# Side-chain swaps in a nanobody against TsaE

An arginine projects from a helix of alanines and leucines, next to a hydrophobic strand, on the tRNA threonylcarbamoyladenosine biosynthesis protein TsaE from Acetobacteraceae. This patch was the modelled site of a nanobody. All structures and changes in binding described here were computed rather than measured.

Target sequence: MGRAASHAYGGHACEGLPRLAHKLRAMPDPLILPSLAATEALAARLAGLARPGDAILLEGPLGVGKSALARAFLRARAGDAGLEVPSPTFTLVQAYDLPGAVVHHFDLWRLDGVGDVAELGWDEAREGIVLVEWPDRLGELRPRDALSVSLAPGATEDSRIAHLAGWEDRLA

Starting nanobody: EVQLVESGGGLVQAGGSLRLSCAASGSISDWLVMGWYRQAPGKQRVVVASILSNGVLDYSNSVKGRFTISRDNAKNTVYLQMNSLKPEDTAVYYCWLNKISGTEYWGQGTQVTVSS

A model of the two together, with the target as the first chain:
Amino acid sequence: MGRAASHAYGGHACEGLPRLAHKLRAMPDPLILPSLAATEALAARLAGLARPGDAILLEGPLGVGKSALARAFLRARAGDAGLEVPSPTFTLVQAYDLPGAVVHHFDLWRLDGVGDVAELGWDEAREGIVLVEWPDRLGELRPRDALSVSLAPGATEDSRIAHLAGWEDRLA
Amino acid sequence: EVQLVESGGGLVQAGGSLRLSCAASGSISDWLVMGWYRQAPGKQRVVVASILSNGVLDYSNSVKGRFTISRDNAKNTVYLQMNSLKPEDTAVYYCWLNKISGTEYWGQGTQVTVSS
């Protein structure tokens, strides 16, 4: 019998499940996004859930769609599908004064090891909502209560897989 | 929990039409995407058409202009109208639903066979 047969599962079963190591990791199945439109729909739902003080961390390889998700989030939050969302790749941060909160969109790709996120106004930005591409560059500043959205390529050119961690109560 | 039940598959001559139905039971208020995948013999399961919670419809290039996805809110049912069917549309068609939480549900599949 494999490891999955060992006991210690809860819930209904008191009744009783013993599948141990892999079942206890508590990771939900990945969210399958079959198209860019699905990625944008996810972004719009997150825009509706976000509150001042929140951080949303966008992870994944170059070109996977982090910027497309950020743009759709901003447009949804603004209620304006035509909102101009220039890439902050070179400026590292762009601020948007939107209904209910200022949203700061950080792209930390070009931040090298000698850079300092605090010089970009991180503390002030945290009073609103922050969208952060390449959040590993935050180091110790990475918020513990953030939503992480990890994007990976899916089965087709336009599909993606998203893993969401955080906001468990809001996403339930 | 959500259950998805497909119907409407069958045998049809090339150029004909079929309408697939997928009835969802249970709570789906937190759905993000509903739609249809298909799996032809020896091939990977691929998306055919989807309807997003914001109302946007999306189609694979191979079915654009021939297939139409729609949703009946009153019956909580998603349809796939398949017109101008070709032998290459032969596959098992699966209804699919993904909630924003990442939870996904699949129907059992319904066979569509298009004879030349």

Numbering is sequential along each chain, and residues are the nanobody's unless assigned to the target. Each mutant was made from and compared with the current lead, initially the starting design.

## S50W and D58F

With S50W and D58F in CDR2, predicted affinity decreased sharply. Ser50 had grazed target Pro34, and Asp58 had hydrogen-bonded to target Ser35. The mutant could not be placed reliably. Phenylalanine cannot form that bond, and tryptophan may have crowded the proline.

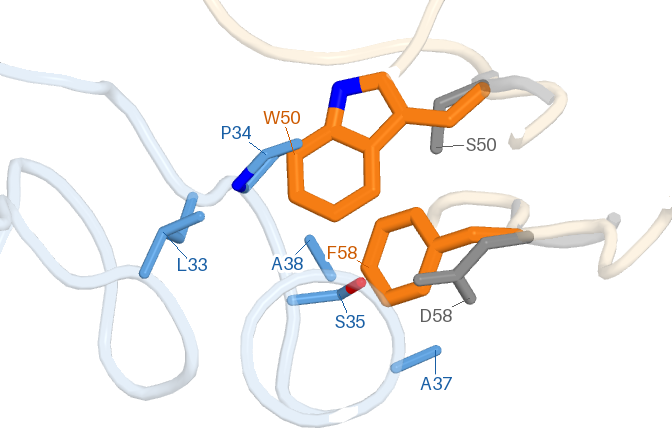
S50W and D58F are overlaid on the earlier pose near target Pro34 and Ser35, with old side chains gray, new ones orange and target residues blue. In every panel, a dashed line is a polar contact in that particular model; the text follows the consensus of the predictions, so the two can differ.

## N98D

The CDR3 swap N98D was predicted to be severely damaging. Asn98 had packed against target Leu31 and hydrogen-bonded to the backbone of target Ile32, whereas the mutant's placement was uncertain. Aspartate has a similar shape, so its charge or missing hydrogen-bond donor was the likely problem.

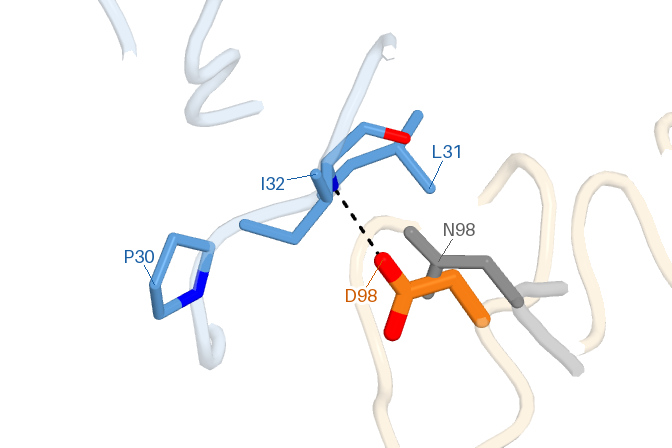
N98D is shown with target Pro30, Leu31 and Ile32.

## W31V, W96L and G102Y

Combining W31V, W96L and G102Y was computed to be unfavorable. In CDR1, Trp31 had bonded to target Arg45 through its backbone, which valine shares. In CDR3, Trp96 had covered target Ile32 and Pro34, while Gly102 skimmed target Asp29 to Leu31. No dependable complex emerged, and no swap could be blamed individually.

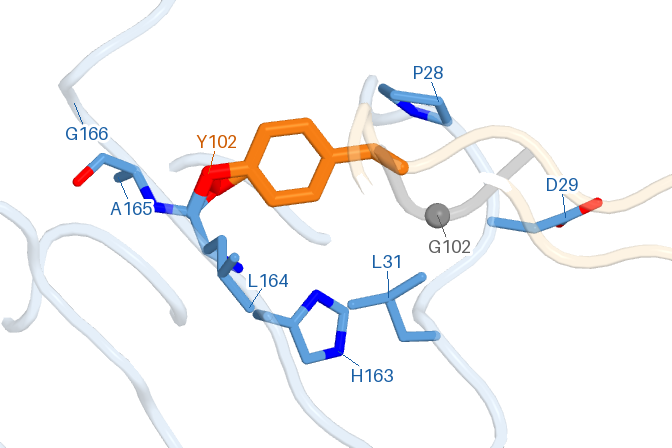
G102Y is shown with target Pro28, Asp29 and Leu31.

## S53A

The CDR2 mutant S53A was predicted to bind worse, with no well-defined orientation. Ser53 had only brushed target Arg45, so the contacts did not explain the cost of removing its hydroxyl.

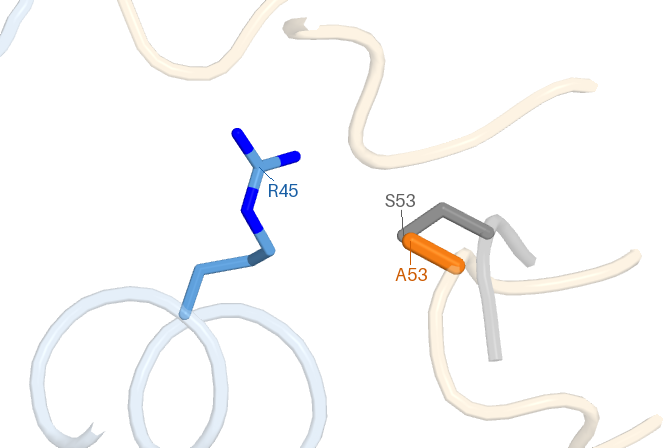
S53A is shown with target Arg45.

## L32M and V33Y

Predicted affinity decreased with L32M and V33Y in CDR1. Leu32 had nestled among target Leu31, Ala41 and Leu42, and Val33 had rested on target Pro34. The new contacts were unresolved, but flexible methionine or bulky tyrosine may have fitted this surface less closely.

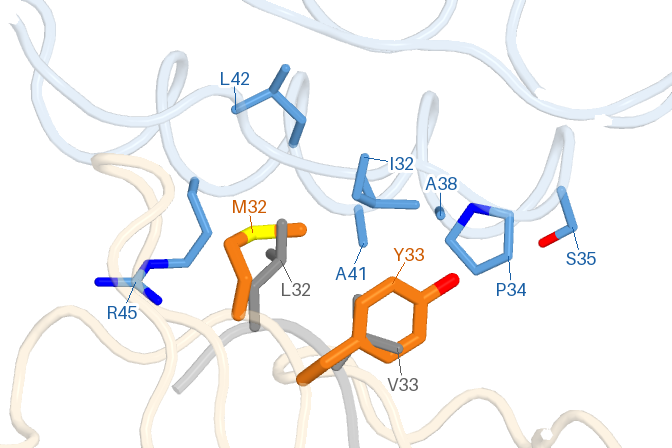
L32M and V33Y appear with target Pro34, Ala41 and Leu42.

## W96M, K99L and S101M

The CDR3 swaps W96M, K99L and S101M were predicted to be damaging. Lys99 and Ser101 had made only glancing contacts, whereas Trp96 had lain against target Ile32 and Pro34. The complex was poorly defined. Losing the broad ring was a plausible cause, though neither Trp96 mutant isolated it.

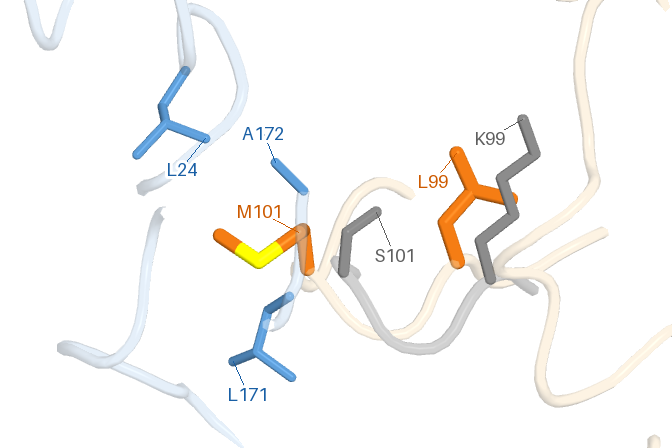
K99L and S101M appear with target Leu24, Leu171 and Ala172.

## D30Y and N98I

Pairing D30Y with N98I was computed to be unfavorable. Asp30 in CDR1 had lightly touched target Arg45, and Asn98 had bonded to the target strand. No trustworthy arrangement resulted, perhaps because isoleucine, though suited to hydrophobic neighbors, cannot supply a side-chain hydrogen bond.

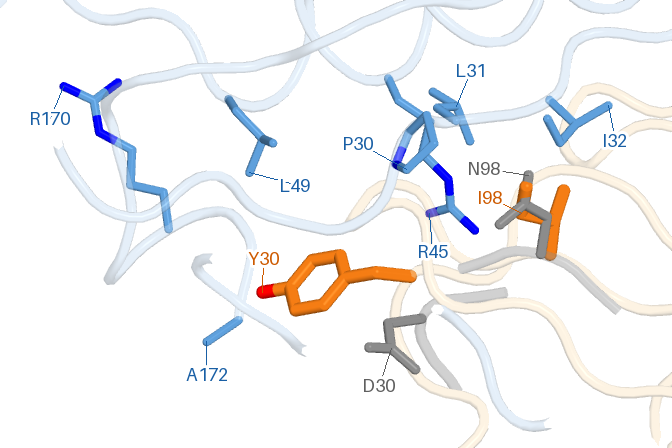
D30Y and N98I appear with target Leu31, Ile32 and Arg45.

## L52Y and N54Y

The CDR2 mutant carrying L52Y and N54Y was predicted to bind far worse and could not be positioned with confidence. Leu52 had sat on target Ala37, Ala38 and Ala41, with Asn54 grazing the last. Alanines let a partner approach closely, which may have left little room for two aromatic rings.

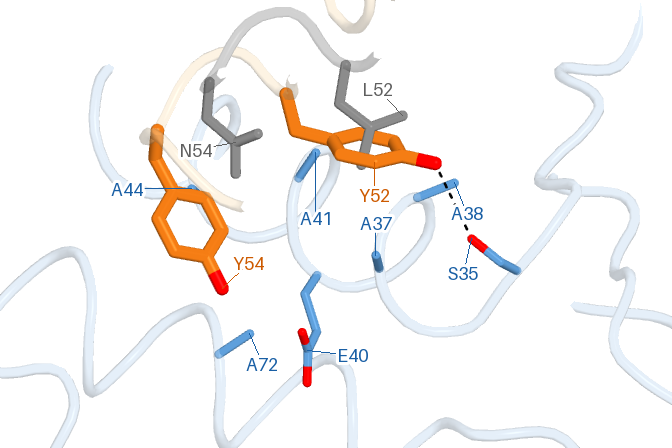
L52Y and N54Y appear with target Ala37, Ala38 and Ala41.

## S53E

S53E decreased predicted affinity. Glutamate might have turned serine's faint contact with target Arg45 into a salt bridge, but no reliable geometry supported this. Since alanine also fared worse, serine's small polar side chain may have suited the loop itself.

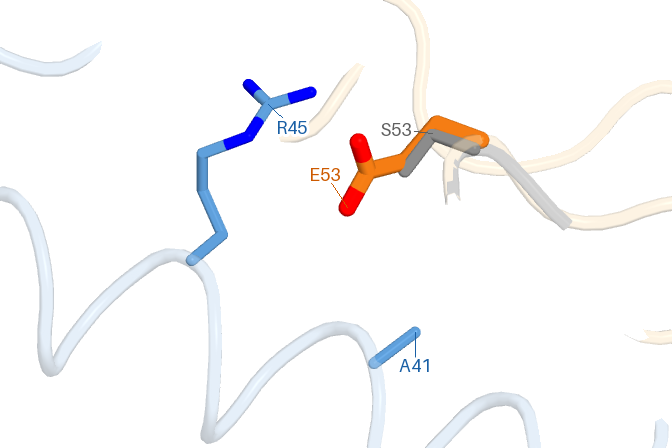
S53E is shown with target Ala41 and Arg45.

## N98Q and I100L

Together, N98Q and I100L in CDR3 were predicted to be advantageous, and this mutant became the current lead. Gln98 kept asparagine's contact with target Leu31 and its bond to the target Ile32 backbone, and added packing against that isoleucine. The longer amide plausibly covered more of the strand, although neither swap was tested alone.

Leu100 retained contact with target Arg45 and Leu171 but gave up target Leu42. Elsewhere, Leu32 lost its packing against target Leu31, as did Val33 against target Pro34.

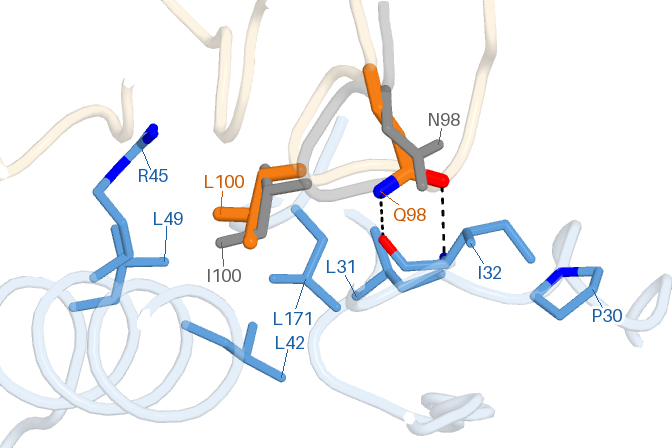
N98Q and I100L appear with target Leu31, Ile32, Arg45 and Leu171.

## D30Y and S101Y

D30Y with S101Y was computed to be strongly unfavorable. Asp30 had skirted target Arg45 and Ala172, and Ser101 had brushed target Asp29 and Leu171. These marginal contacts did little to explain the loss of a defined complex, though added bulk may have contributed.

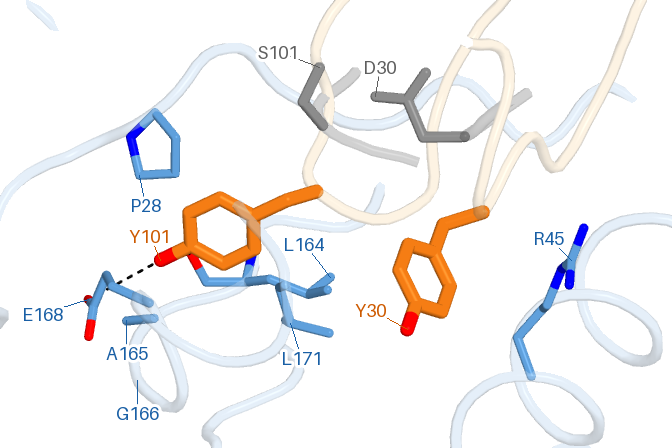
D30Y and S101Y appear with target Pro28, Arg45 and Leu171.

## L32D

Predicted affinity decreased steeply with L32D. Leu32 had packed against target Ala41 and Leu42, and the mutant found no convincing fit. Burying a carboxylate there would probably strip away its water without providing a polar partner.

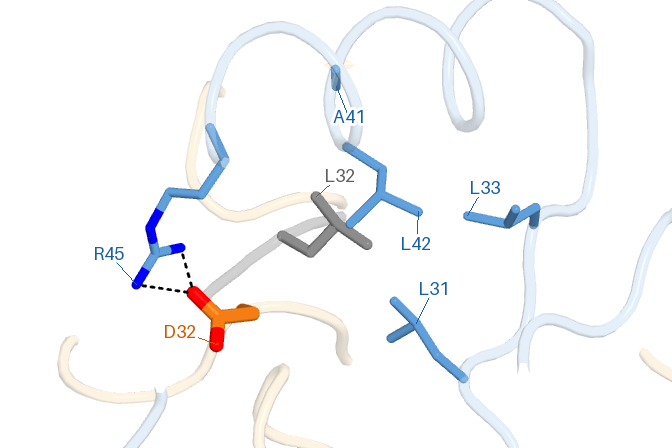
L32D is shown with target Leu31, Ala41 and Leu42.

## D30Y, W31L and D58T

The swaps D30Y, W31L and D58T were predicted to be highly damaging. Asp30 and the Trp31 backbone had met target Arg45, while Asp58 had bonded to target Ser35. The new contacts were indeterminate. Every mutant replacing either aspartate had fared worse, but always alongside other swaps.

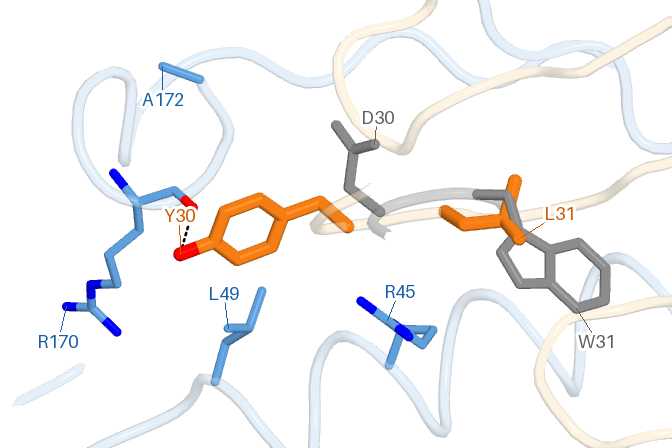
D30Y and W31L appear with target Arg45, Leu49 and Ala172.

## S53V and L100I

With S53V and L100I, the nanobody was predicted to bind much worse, and its position was unclear. Ser53 had grazed target Ala41 and Arg45, and Leu100 had leaned on target Arg45 and Leu171. Isoleucine had fitted in the starting design, so suspicion fell on replacing Ser53, though the reversion may also have mattered.

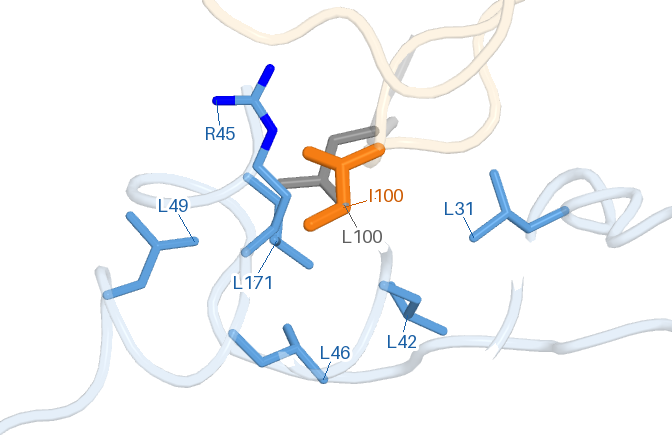
L100I is shown with target Leu42, Arg45 and Leu171.

## L100Y and S101D

L100Y with S101D was computed to be very unfavorable, yielding no credible placement. Tyrosine may have been too large for leucine's place against target Arg45 and Leu171. Aspartate may also have been repelled by target Asp29, which Ser101 had lightly touched.

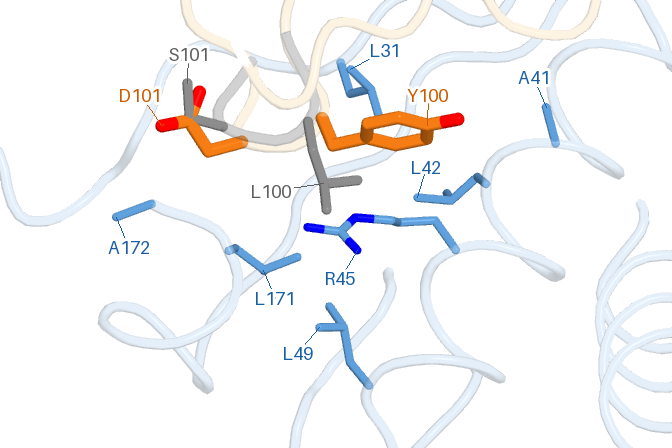
L100Y and S101D appear with target Arg45, Leu49 and Leu171.

## L100R, S101K and G102F

The mutant carrying L100R, S101K and G102F was predicted to bind worse, and its pose changed. Arg100 packed against and hydrogen-bonded to target His163, replacing leucine's contacts with target Arg45 and Leu171. Positions 101 and 102 left the vicinity of target Asp29. Lys101 met target Glu59 but approached the like-charged target Arg142, while Phe102 lay on target Glu59 and Gly60. The new contacts apparently did not compensate for those lost.

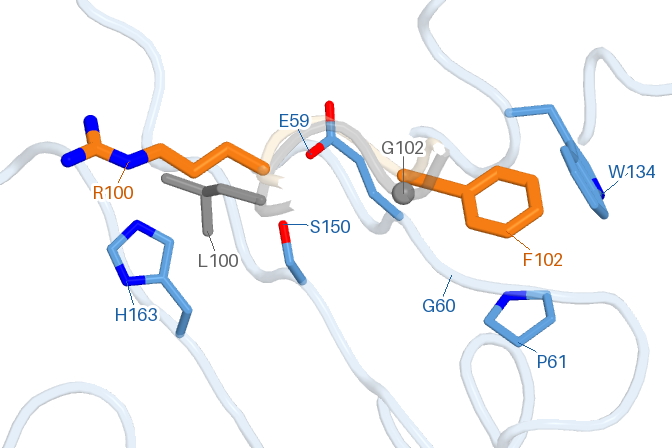
L100R and G102F appear with target Glu59, Gly60 and His163, with the earlier nanobody overlaid on the new pose.

## W31V, T103I and E104D

Predicted affinity increased with W31V, T103I and E104D, and all were carried into the current lead. Val31 preserved the backbone hydrogen bond to target Arg45. In CDR3, Thr103 and Glu104 had brushed target Asp29 and Ile32, respectively, while their replacements made no persistent contact.

Elsewhere, Asp30 gained a salt bridge to target Arg45, and Leu32 regained target Leu31. The smaller valine may have let CDR1 settle closer, but its contribution was not isolated.

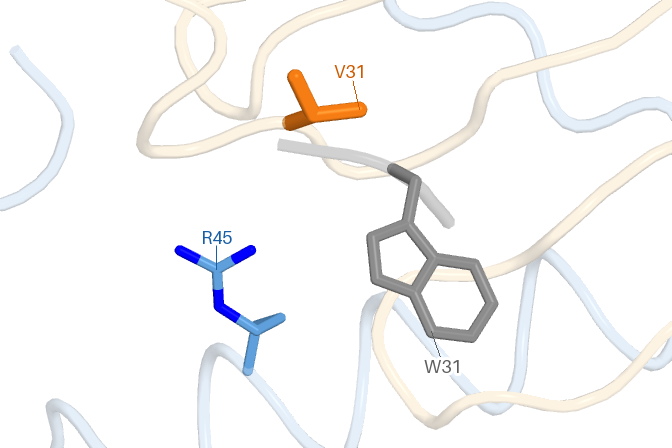
W31V is shown with target Arg45.

## D104Q

D104Q was computed to be favorable and was retained. Asp104 had lacked a steady partner, whereas Gln104 lightly touched target Pro30 and Ile32. A longer, neutral side chain may have suited this nonpolar edge, though such faint contacts explained little.

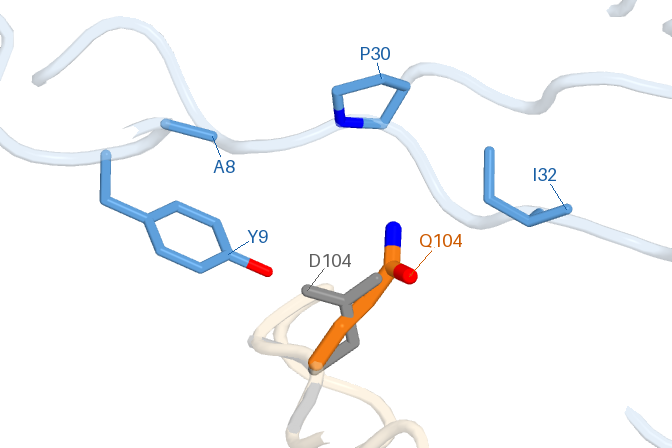
D104Q is shown with target Pro30 and Ile32.

## The resulting design

The best design carried W31V, N98Q, I100L, T103I and E104Q relative to the start. It was predicted to bind far better than the starting nanobody, with moderate confidence in the modelled interface.

Final sequence: EVQLVESGGGLVQAGGSLRLSCAASGSISDVLVMGWYRQAPGKQRVVVASILSNGVLDYSNSVKGRFTISRDNAKNTVYLQMNSLKPEDTAVYYCWLQKLSGIQYWGQGTQVTVSS

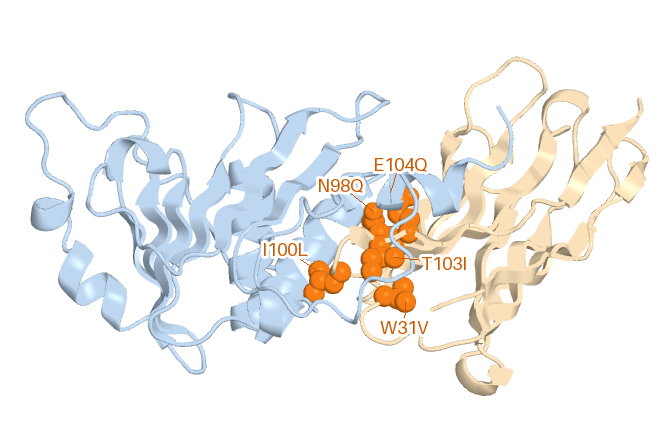
The final complex shows the target in pale blue, the nanobody in pale orange and the changed side chains as orange spheres.

## What this target wants from a binder

Along the target strand, the predictions favored a neutral amide at position 98, with Gln98 both packing and bonding to the target Ile32 backbone. On the helices they favored leucines: Leu32 against target Ala41 and Leu42, Leu52 on the alanine patch, and Leu100 against target Arg45 and Leu171. Trp96 and framework Val47 supplied hydrophobic cover for target Pro34. Around this core, Asp30 and the backbone of residue 31 held target Arg45, and Asp58 bonded to target Ser35. Serine was preferred at position 53, and glutamine over aspartate at 104.

The predictions most clearly disfavored aspartate at positions 32 and 98. On the weaker evidence of combined swaps, they also argued against removing Trp96, Asp30 or Asp58, and against adding aromatic bulk around the interface.